Engineer: Here are the two sequences we start from.

Target: MNRLINCYGNFESERLKIKNNRVVYLKSNHAMIKLAKNQHKLLICLIAEINCKQKIIERLWGGGDTSHDNKYNQLIFKLRKSLSAAGFPDDTILTIHRYGVCLNKNLLVKKTDPLLMKHDTLI
Starting binder: NEESIFFTSEEEGIRFMEQPARDSEEDKIIAMAMFLNFQLRTARRELKESAGGSPGIRRRYEYIIRMLESNIEMLLEKLWELQEQQEQ

Modelled complex:
């Protein structure tokens, strides 16, 4: 049972903001989309750096059915298509040859919170 | 399975914006921001396709793009403020 989905329902980085209402916003170019339910779940998996195809399938559909390859491939294709049509860069979702997929790492760079900047320790 | 929401034409965006069932402030802001996002993508395409055109036309599209970006940011700040109130 995957219990981390709710923990990652809200996510914000330097360039990306995602809310549990499935709205995804790319701050750098102002691209915005409300994702379908399974596309959103896949994106949350990738934010959690679950990038192995088999682990993604297990997270999304569980381990009880070995015939999920077509659903996985179709979901990746549809997510890429939806993001591209909404103005997200074509390199948002990257293929890791023979392993799975990942988010472009520039989307995961931590945000510097203005309040945290005031209270950060000196480096 | 629900479909993702994004617009591929101006007519589609107008129909989405005019839906009478959009009663919540959150949904209205999302719809407007997505429509502005469509207009932004269109303006960026027009700028790219105007590479051989006059500098005046390119500067006009650059202004439109900056205006759309600012408006989208303002709408999204409002959306996030509303969602933070709901999360309290």
């Amino acid at each position: 049972m995957n219990r981390l989905i709710n923990c990652y329902g809200n996510f914000e980085s330097e360039r990306l903001k995602i809310k549990n209402n499935r709205v995804v916003y790319l701050k750098s170019n102002h691209a915005m989309i409300k994702l379908a339910k399974n596309q959103h779940k896949l994106l949350i998996c990738l934010i959690a750096e679950i990038n192995c195809k088999q682990k993604i399938i297990e997270r999304l559909w569980g381990g009880g059915d070995t015939s999920h390859d077509n659903k996985y491939n179709q979901l990746i294709f549809k997510l890429r298509k939806s993001l591209s049509a909404a103005g997200f860069p074509d390199d948002t979702i990257l293929t890791i040859h023979r392993y799975g997929v990942c988010l472009n790492k520039n989307l995961l760079v931590k945000k510097t919170d203005p309040l945290l900047m005031k209270h950060d320790t000196l480096i | 399975n629900e479909e993702s929401i994004f617009f591929t034409s101006e007519e589609e965006g107008i129909r989405f914006m005019e839906q009478p069932a959009r009663d919540s402030e959150e949904d209205k802001i999302i719809a407007m921001a997505m429509f502005l996002n469509f207009q932004l993508r269109t303006a960026r395409r027009e700028l790219k396709e105007s590479a051989g055109g006059s500098p005046g036309i390119r500067r006009r599209y650059e202004y439109i793009i900056r205006m759309l970006e600012s408006n989208i940011e303002m709408l999204l700040e409002k959306l996030w403020e509303l969602q933070e109130q709901q999360e309290q």

What is the target, and where does the binder sit?

Analyst: The target is a winged helix-turn-helix domain-containing protein from the Enterobacter cloacae complex. The binder, an 88-residue minibinder, meets it with an N-terminal loop and two helices, 2 and 3. The loop lies along the target's I33, K34 and L35, with S82 and A85 close by. Helix 2 runs past the target's V23, M32, H30 and N29, and helix 3 covers its H30, Y25, K17 and K19. So the site mixes greasy patches, positive charges and polar asparagines. Everything here is computed, not measured: the structures are predictions, and each verdict reflects how well a structure prediction model rates that variant's interface.

Engineer: The first step is E26R + A33E + E69P, two mutations on helix 2 and one on helix 3. What happens?

Analyst: E26R + A33E + E69P is predicted to impair binding, so the starting design remains the running best. Before the change, the binder's E26 hydrogen-bonds to the target's N21, A33 rests on M32, and E69 lies against H30. The model settles on no reliable placement for the triple mutant, so its new contacts can't be read. A charge at position 33, facing greasy M32, is a likely problem, but the three mutations aren't separated.

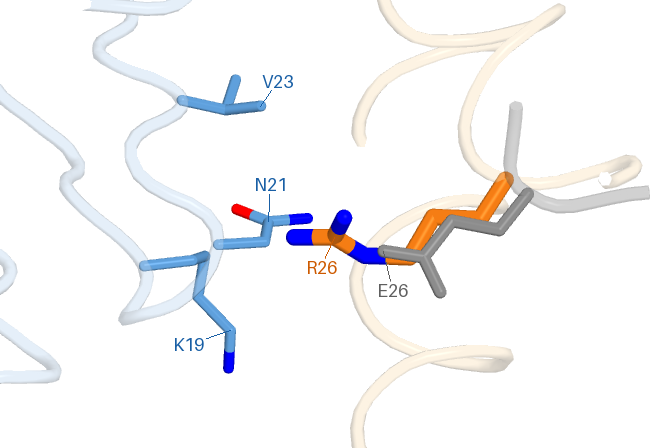
The binder's E26R, laid onto the earlier design's pose, near the target's K19, N21 and V23, with the old side chain gray, the new one orange and the target's residues blue. In every panel, a dashed line is a polar contact in that particular model; some don't hold up in repeat predictions, and the text doesn't count them.

Engineer: Next is S4A alone, in the N-terminal loop. Does it matter?

Analyst: With S4A, computed binding stays about level, and the running best is unchanged. S4 touches the target's I33 and L35 and hydrogen-bonds to S82; A4 keeps only I33. The lost hydrogen bond apparently contributes little here.

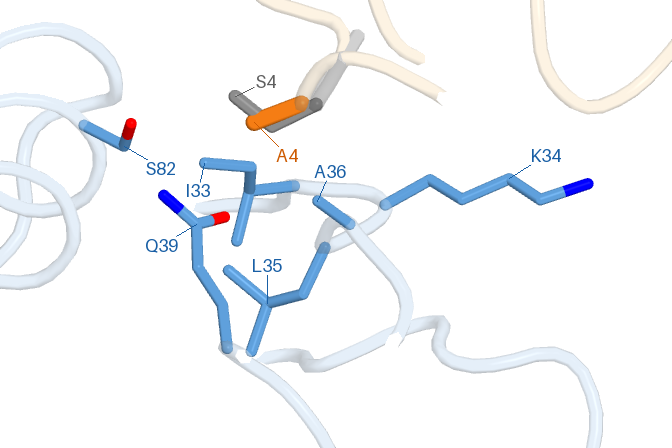
The binder's S4A beside the target's I33, K34, L35, A36, Q39 and S82.

Engineer: Now M17L + Q19S + N37F. Only position 37, on helix 2, faces the target directly. How does the set fare?

Analyst: M17L + Q19S + N37F leaves the modelled interface about as good as before, so it isn't carried forward. N37 hydrogen-bonds to the backbone of the target's H30 and touches A31. F37 gives up that bond but lies against H30, A31 and G87, while the binder's R41 loses its hydrogen bond to A85's backbone. The added greasy contact may offset the lost polar ones. Positions 17 and 19 have no steady target contact before or after.

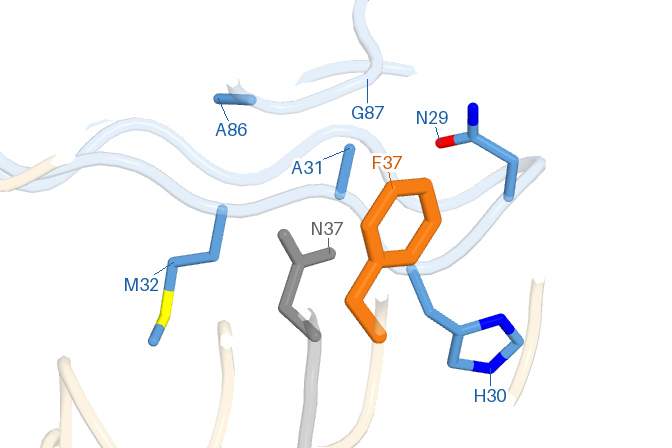
The binder's N37F beside the target's N29, H30, A31, M32, A86 and G87.

Engineer: F6V + E84D pairs a loop mutation with one on helix 3. Which way does it go?

Analyst: F6V + E84D is predicted to improve binding and becomes the running best. F6 touches the target's I33, S82 and A85; the smaller V6 keeps I33 and A85 and trades S82 for A86. On helix 3, E84 has no steady contact, whereas D84 forms a salt bridge with K19. That charge pairing may help, though the step doesn't show which mutation matters more.

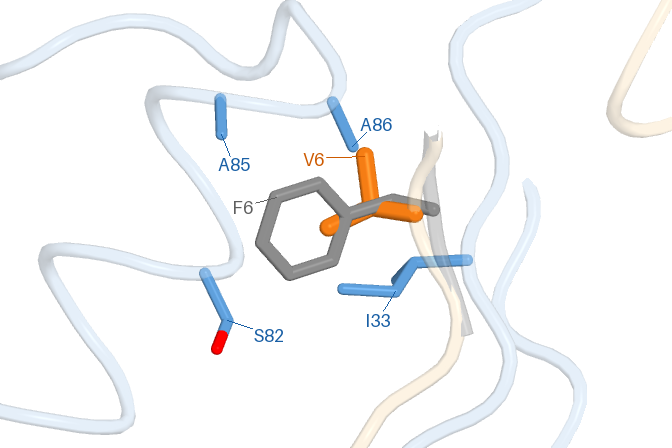
The binder's F6V beside the target's I33, S82, A85 and A86.

Engineer: On that design, E26K + E69F changes an acid on each of helices 2 and 3. The result?

Analyst: E26K + E69F is predicted to weaken binding greatly, and the running best stands. The mutations replace E26, which hydrogen-bonds to the target's N21, and E69, which lies against H30. Again the model gives no dependable placement, so the contacts can't explain the drop or divide it between the two.

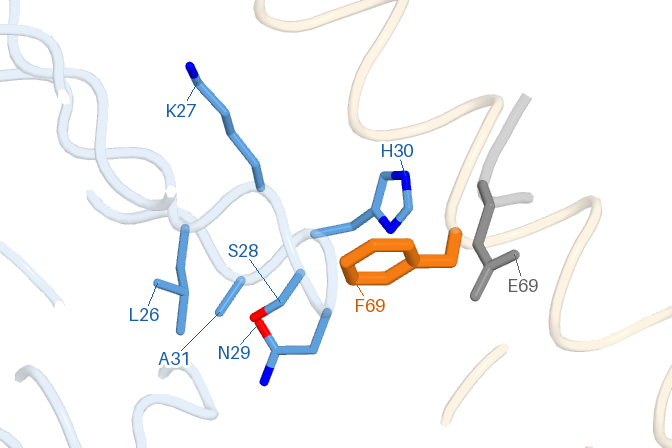
The binder's E69F, laid onto the earlier design's pose, near the target's L26, K27, S28, N29, H30 and A31.

Engineer: S4A returns, this time with its neighbor: S4A + I5L. Does the pair change anything?

Analyst: S4A + I5L is predicted to strengthen binding, and both mutations are carried forward. A4 again keeps I33 and loses L35 and the hydrogen bond to S82. L5 holds the backbone-to-backbone hydrogen bond with the target's K34, though its side chain no longer rests there. These contacts don't explain the gain. S4A alone was neutral on the starting design, which hints at a role for I5L without proving it.

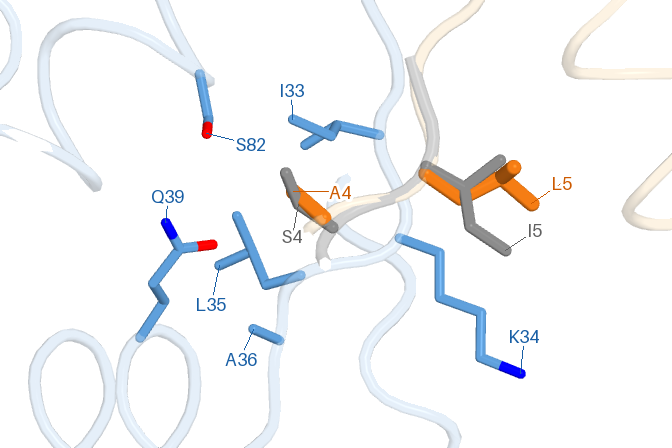
The binder's S4A and I5L beside the target's I33, K34, L35, A36, Q39 and S82.

Engineer: E2D shortens an acid near the binder's N-terminus. Better or worse?

Analyst: Neither: E2D leaves computed binding essentially unchanged, and E2 stays in the running best. E2 forms a salt bridge with the target's R22; D2 loses it and only grazes A36, K37 and N38. That salt bridge therefore seems to add little in this design.

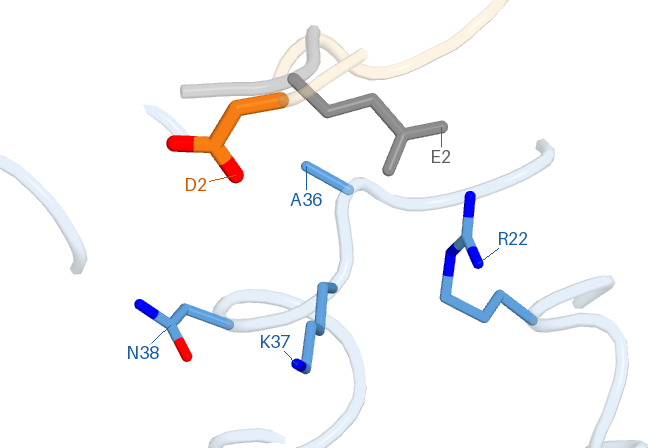
The binder's E2D beside the target's R22, A36, K37 and N38.

Engineer: Then helix 3 takes three mutations, E69R + Q83E + E87W. What does the model say?

Analyst: E69R + Q83E + E87W is predicted to destabilize the complex severely, so the running best is kept. The largest contact change is at position 87. E87 hydrogen-bonds to the target's N10, forms a salt bridge with K19, and meets Y8 through both packing and a backbone hydrogen bond; W87 has no steady contact. R69 still touches H30, and E83 keeps its hydrogen bond to N21 but leaves K19. Losing the acid that pairs with K19 is a likely factor, though not an isolated one.

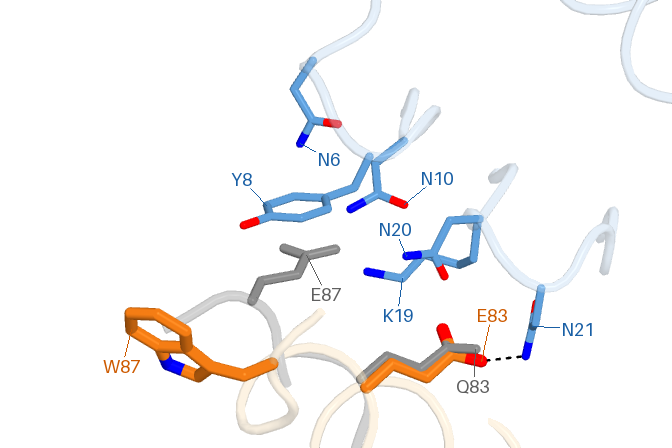
The binder's Q83E and E87W near the target's N6, Y8, N10, K19, N20 and N21.

Engineer: Back to the loop with L5V + V6S. How does it respond?

Analyst: With L5V + V6S, computed binding goes down sharply, and the running best holds. V6 rests on the target's I33, A85 and A86, while S6 barely reaches A85. V5 loses the backbone hydrogen bond to K34 that L5 makes. A small polar serine probably suits this greasy pocket poorly, but the two mutations come together.

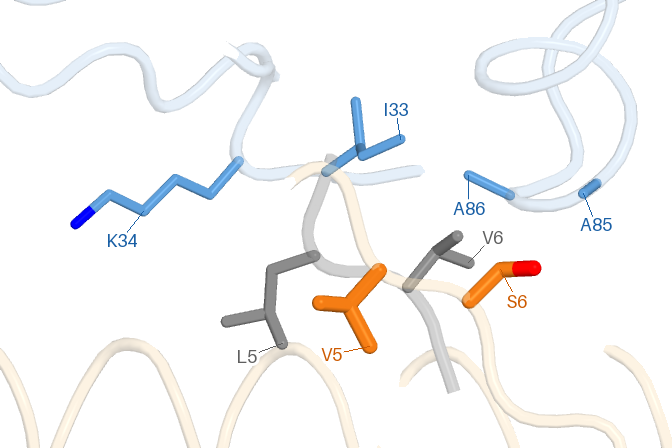
The binder's V6S and L5V beside the target's I33, K34, A85 and A86.

Engineer: W80F + E87K keeps an aromatic ring at 80 and reverses the charge at 87. Outcome?

Analyst: W80F + E87K is predicted to impair binding badly and is dropped. W80 spans the target's K17, K19 and Y25; the smaller F80 no longer reaches Y25. K87 loses every steady contact E87 had, and D84's salt bridge with K19 goes too. Setting a positive charge near K19 likely hurts, but the share due to W80F is unknown.

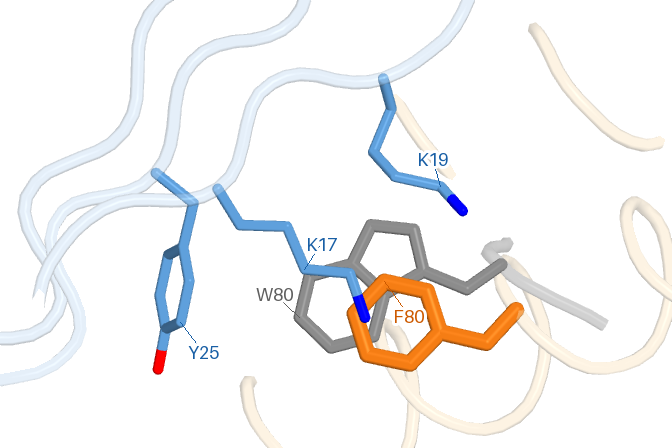
The binder's W80F beside the target's K17, K19 and Y25.

Engineer: What about I30S + E87Y, on helices 2 and 3?

Analyst: The modelled interface deteriorates with I30S + E87Y, so neither is kept. I30 rests on the target's V23, which S30 only grazes. Y87 still touches Y8 and hydrogen-bonds to N20, but the contacts with N10 and K19 are gone. New contacts appear elsewhere, including a salt bridge from the binder's D27 to K34, without rescuing the result. Polar serine is probably a poor match for V23.

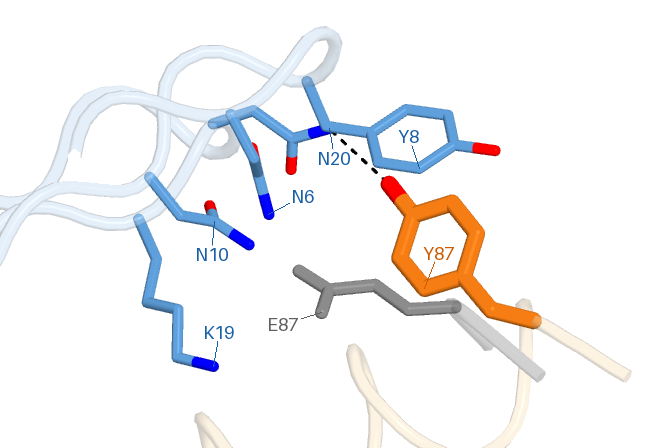
The binder's E87Y near the target's N6, Y8, N10, K19 and N20.

Engineer: R44S + E69T shortens two side chains. Does the running best tolerate that?

Analyst: Not according to the model: R44S + E69T is predicted to weaken binding and is set aside. R44 rests on the target's N29 and hydrogen-bonds to its backbone, and S44 makes no steady contact. T69 still touches H30. The short serine probably can't replace arginine's reach, although E73's hydrogen bond to H30 and E87's salt bridge with K19 also disappear.

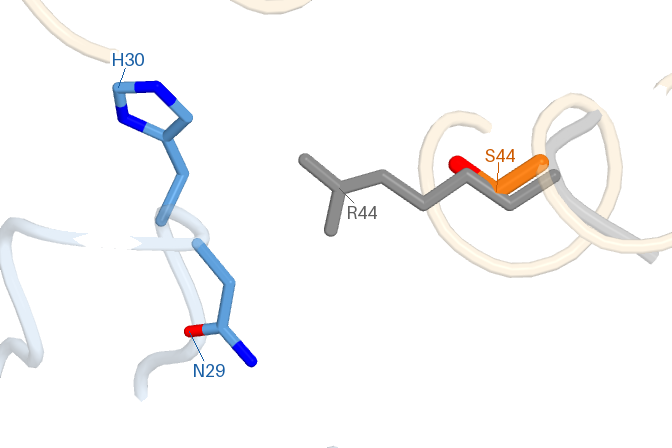
The binder's R44S beside the target's N29 and H30.

Engineer: M34A is a single mutation that trims a large greasy side chain on helix 2. What is its effect?

Analyst: M34A is predicted to strengthen binding by a large margin and joins the running best. M34 rests on the target's M32 and I33, while A34 barely meets M32. Around it, I30 gains contact with K34, and N37 swaps its hydrogen bond to H30's backbone for ones to the backbones of M32 and A86. The smaller side chain may let the helix settle better, though hydrogen bonds to N21 and H30 are lost and the contacts don't fully explain so large a gain.

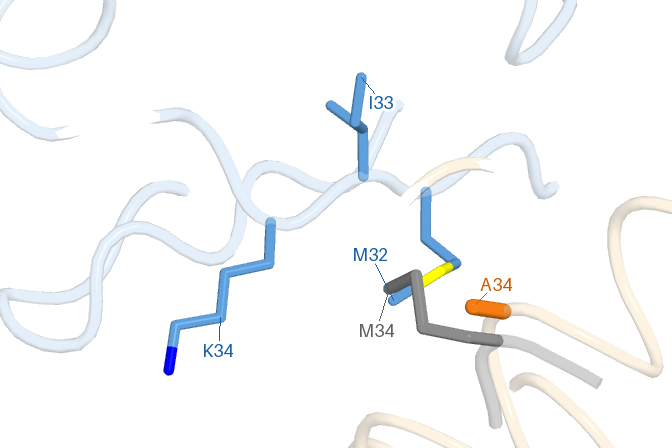
The binder's M34A beside the target's M32, I33 and K34.

Engineer: E2D comes back in new company, as E2D + E18A + Q83V. Does the context matter?

Analyst: E2D + E18A + Q83V is predicted to improve binding, and all three are carried forward. In this design E2 only grazes the target's A36, whereas D2 forms a salt bridge with R22 and hydrogen-bonds to K37's backbone. V83 stays against N21 but gives up K19 and a hydrogen bond. E26 and E73 regain hydrogen bonds to N21 and H30. Position 18 has no steady contact. The regained polar contacts may help, but no single mutation can be credited.

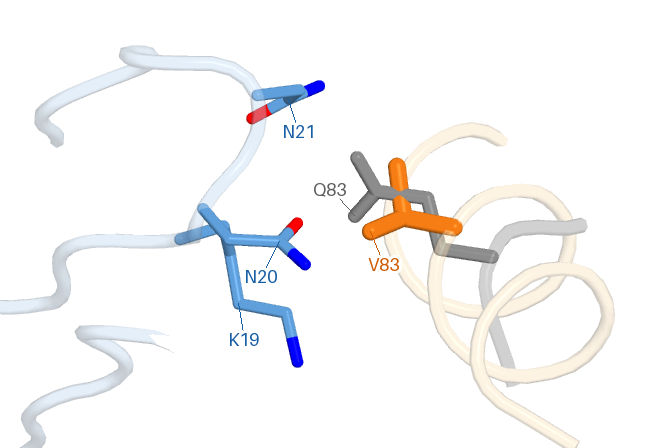
The binder's Q83V beside the target's K19, N20 and N21.

Engineer: Now A4T + L40E, one in the loop and one on helix 2?

Analyst: A4T + L40E is predicted to destabilize the complex, so the running best stays. T4 actually gains contact, keeping the target's I33 and adding L35 and a hydrogen bond to Q39. E40 only grazes N29 and H30, as L40 does. Meanwhile R44 lets go of N29 and E73 loses its hydrogen bond to H30, losses that may outweigh the gains at position 4.

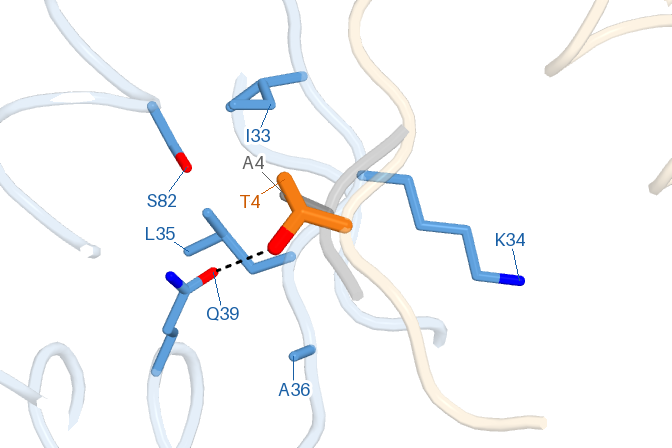
The binder's A4T beside the target's I33, K34, L35, A36, Q39 and S82.

Engineer: And A4P + D23R?

Analyst: A4P + D23R makes no real difference to predicted binding, and A4 and D23 remain. P4 leaves the target's I33 for Q39 and S82, and position 23 has no steady contact either way. D2 loses its salt bridge with R22 while E87 gains contact with Y8, changes that may roughly cancel.

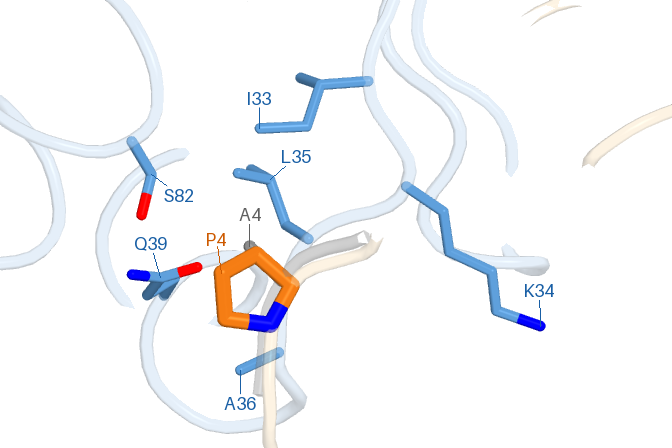
The binder's A4P beside the target's I33, K34, L35, A36, Q39 and S82.

Engineer: So which design finishes on top?

Analyst: The one carrying E2D + S4A + I5L + F6V + E18A + M34A + Q83V + E84D, which is predicted to bind far better than the start. Whether it really binds is unknown.

Final binder: NDEALVFTSEEEGIRFMAQPARDSEEDKIIAMAAFLNFQLRTARRELKESAGGSPGIRRRYEYIIRMLESNIEMLLEKLWELVDQQEQ

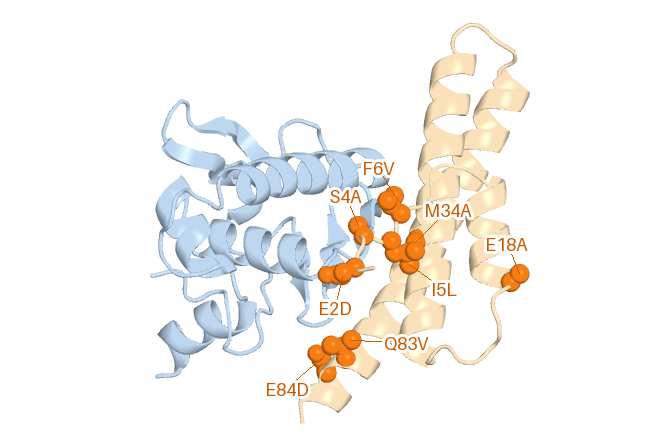
The whole final complex, with the target pale blue, the binder pale orange and the side chains that differ from the start shown as orange spheres.

Engineer: What does this target want from a binder?

Analyst: The clearest lesson is at position 34 on helix 2: the predictions strongly favor small alanine over methionine facing the target's M32 and I33, and that mutation was tested alone. The rest is less certain, because most mutations came in groups.

In the loop, the predictions favor greasy side chains at 5 and 6, along I33, K34, A85 and A86; avoid serine at 6. Position 4 is more forgiving, and the salt bridge from position 2 to R22 looks optional.

On helix 2, keep a greasy residue at 30 for V23, a small uncharged one at 33 for M32, and arginine at 44 to reach N29. On helix 3, keep tryptophan at 80 across K17, K19 and Y25, and acids at 84 and 87 near K19 and the asparagines. Tryptophan, lysine and tyrosine at 87 all appear in weaker combinations. So does every replacement of E26 or E69, which makes those two glutamates sensible to keep, though neither was tested alone.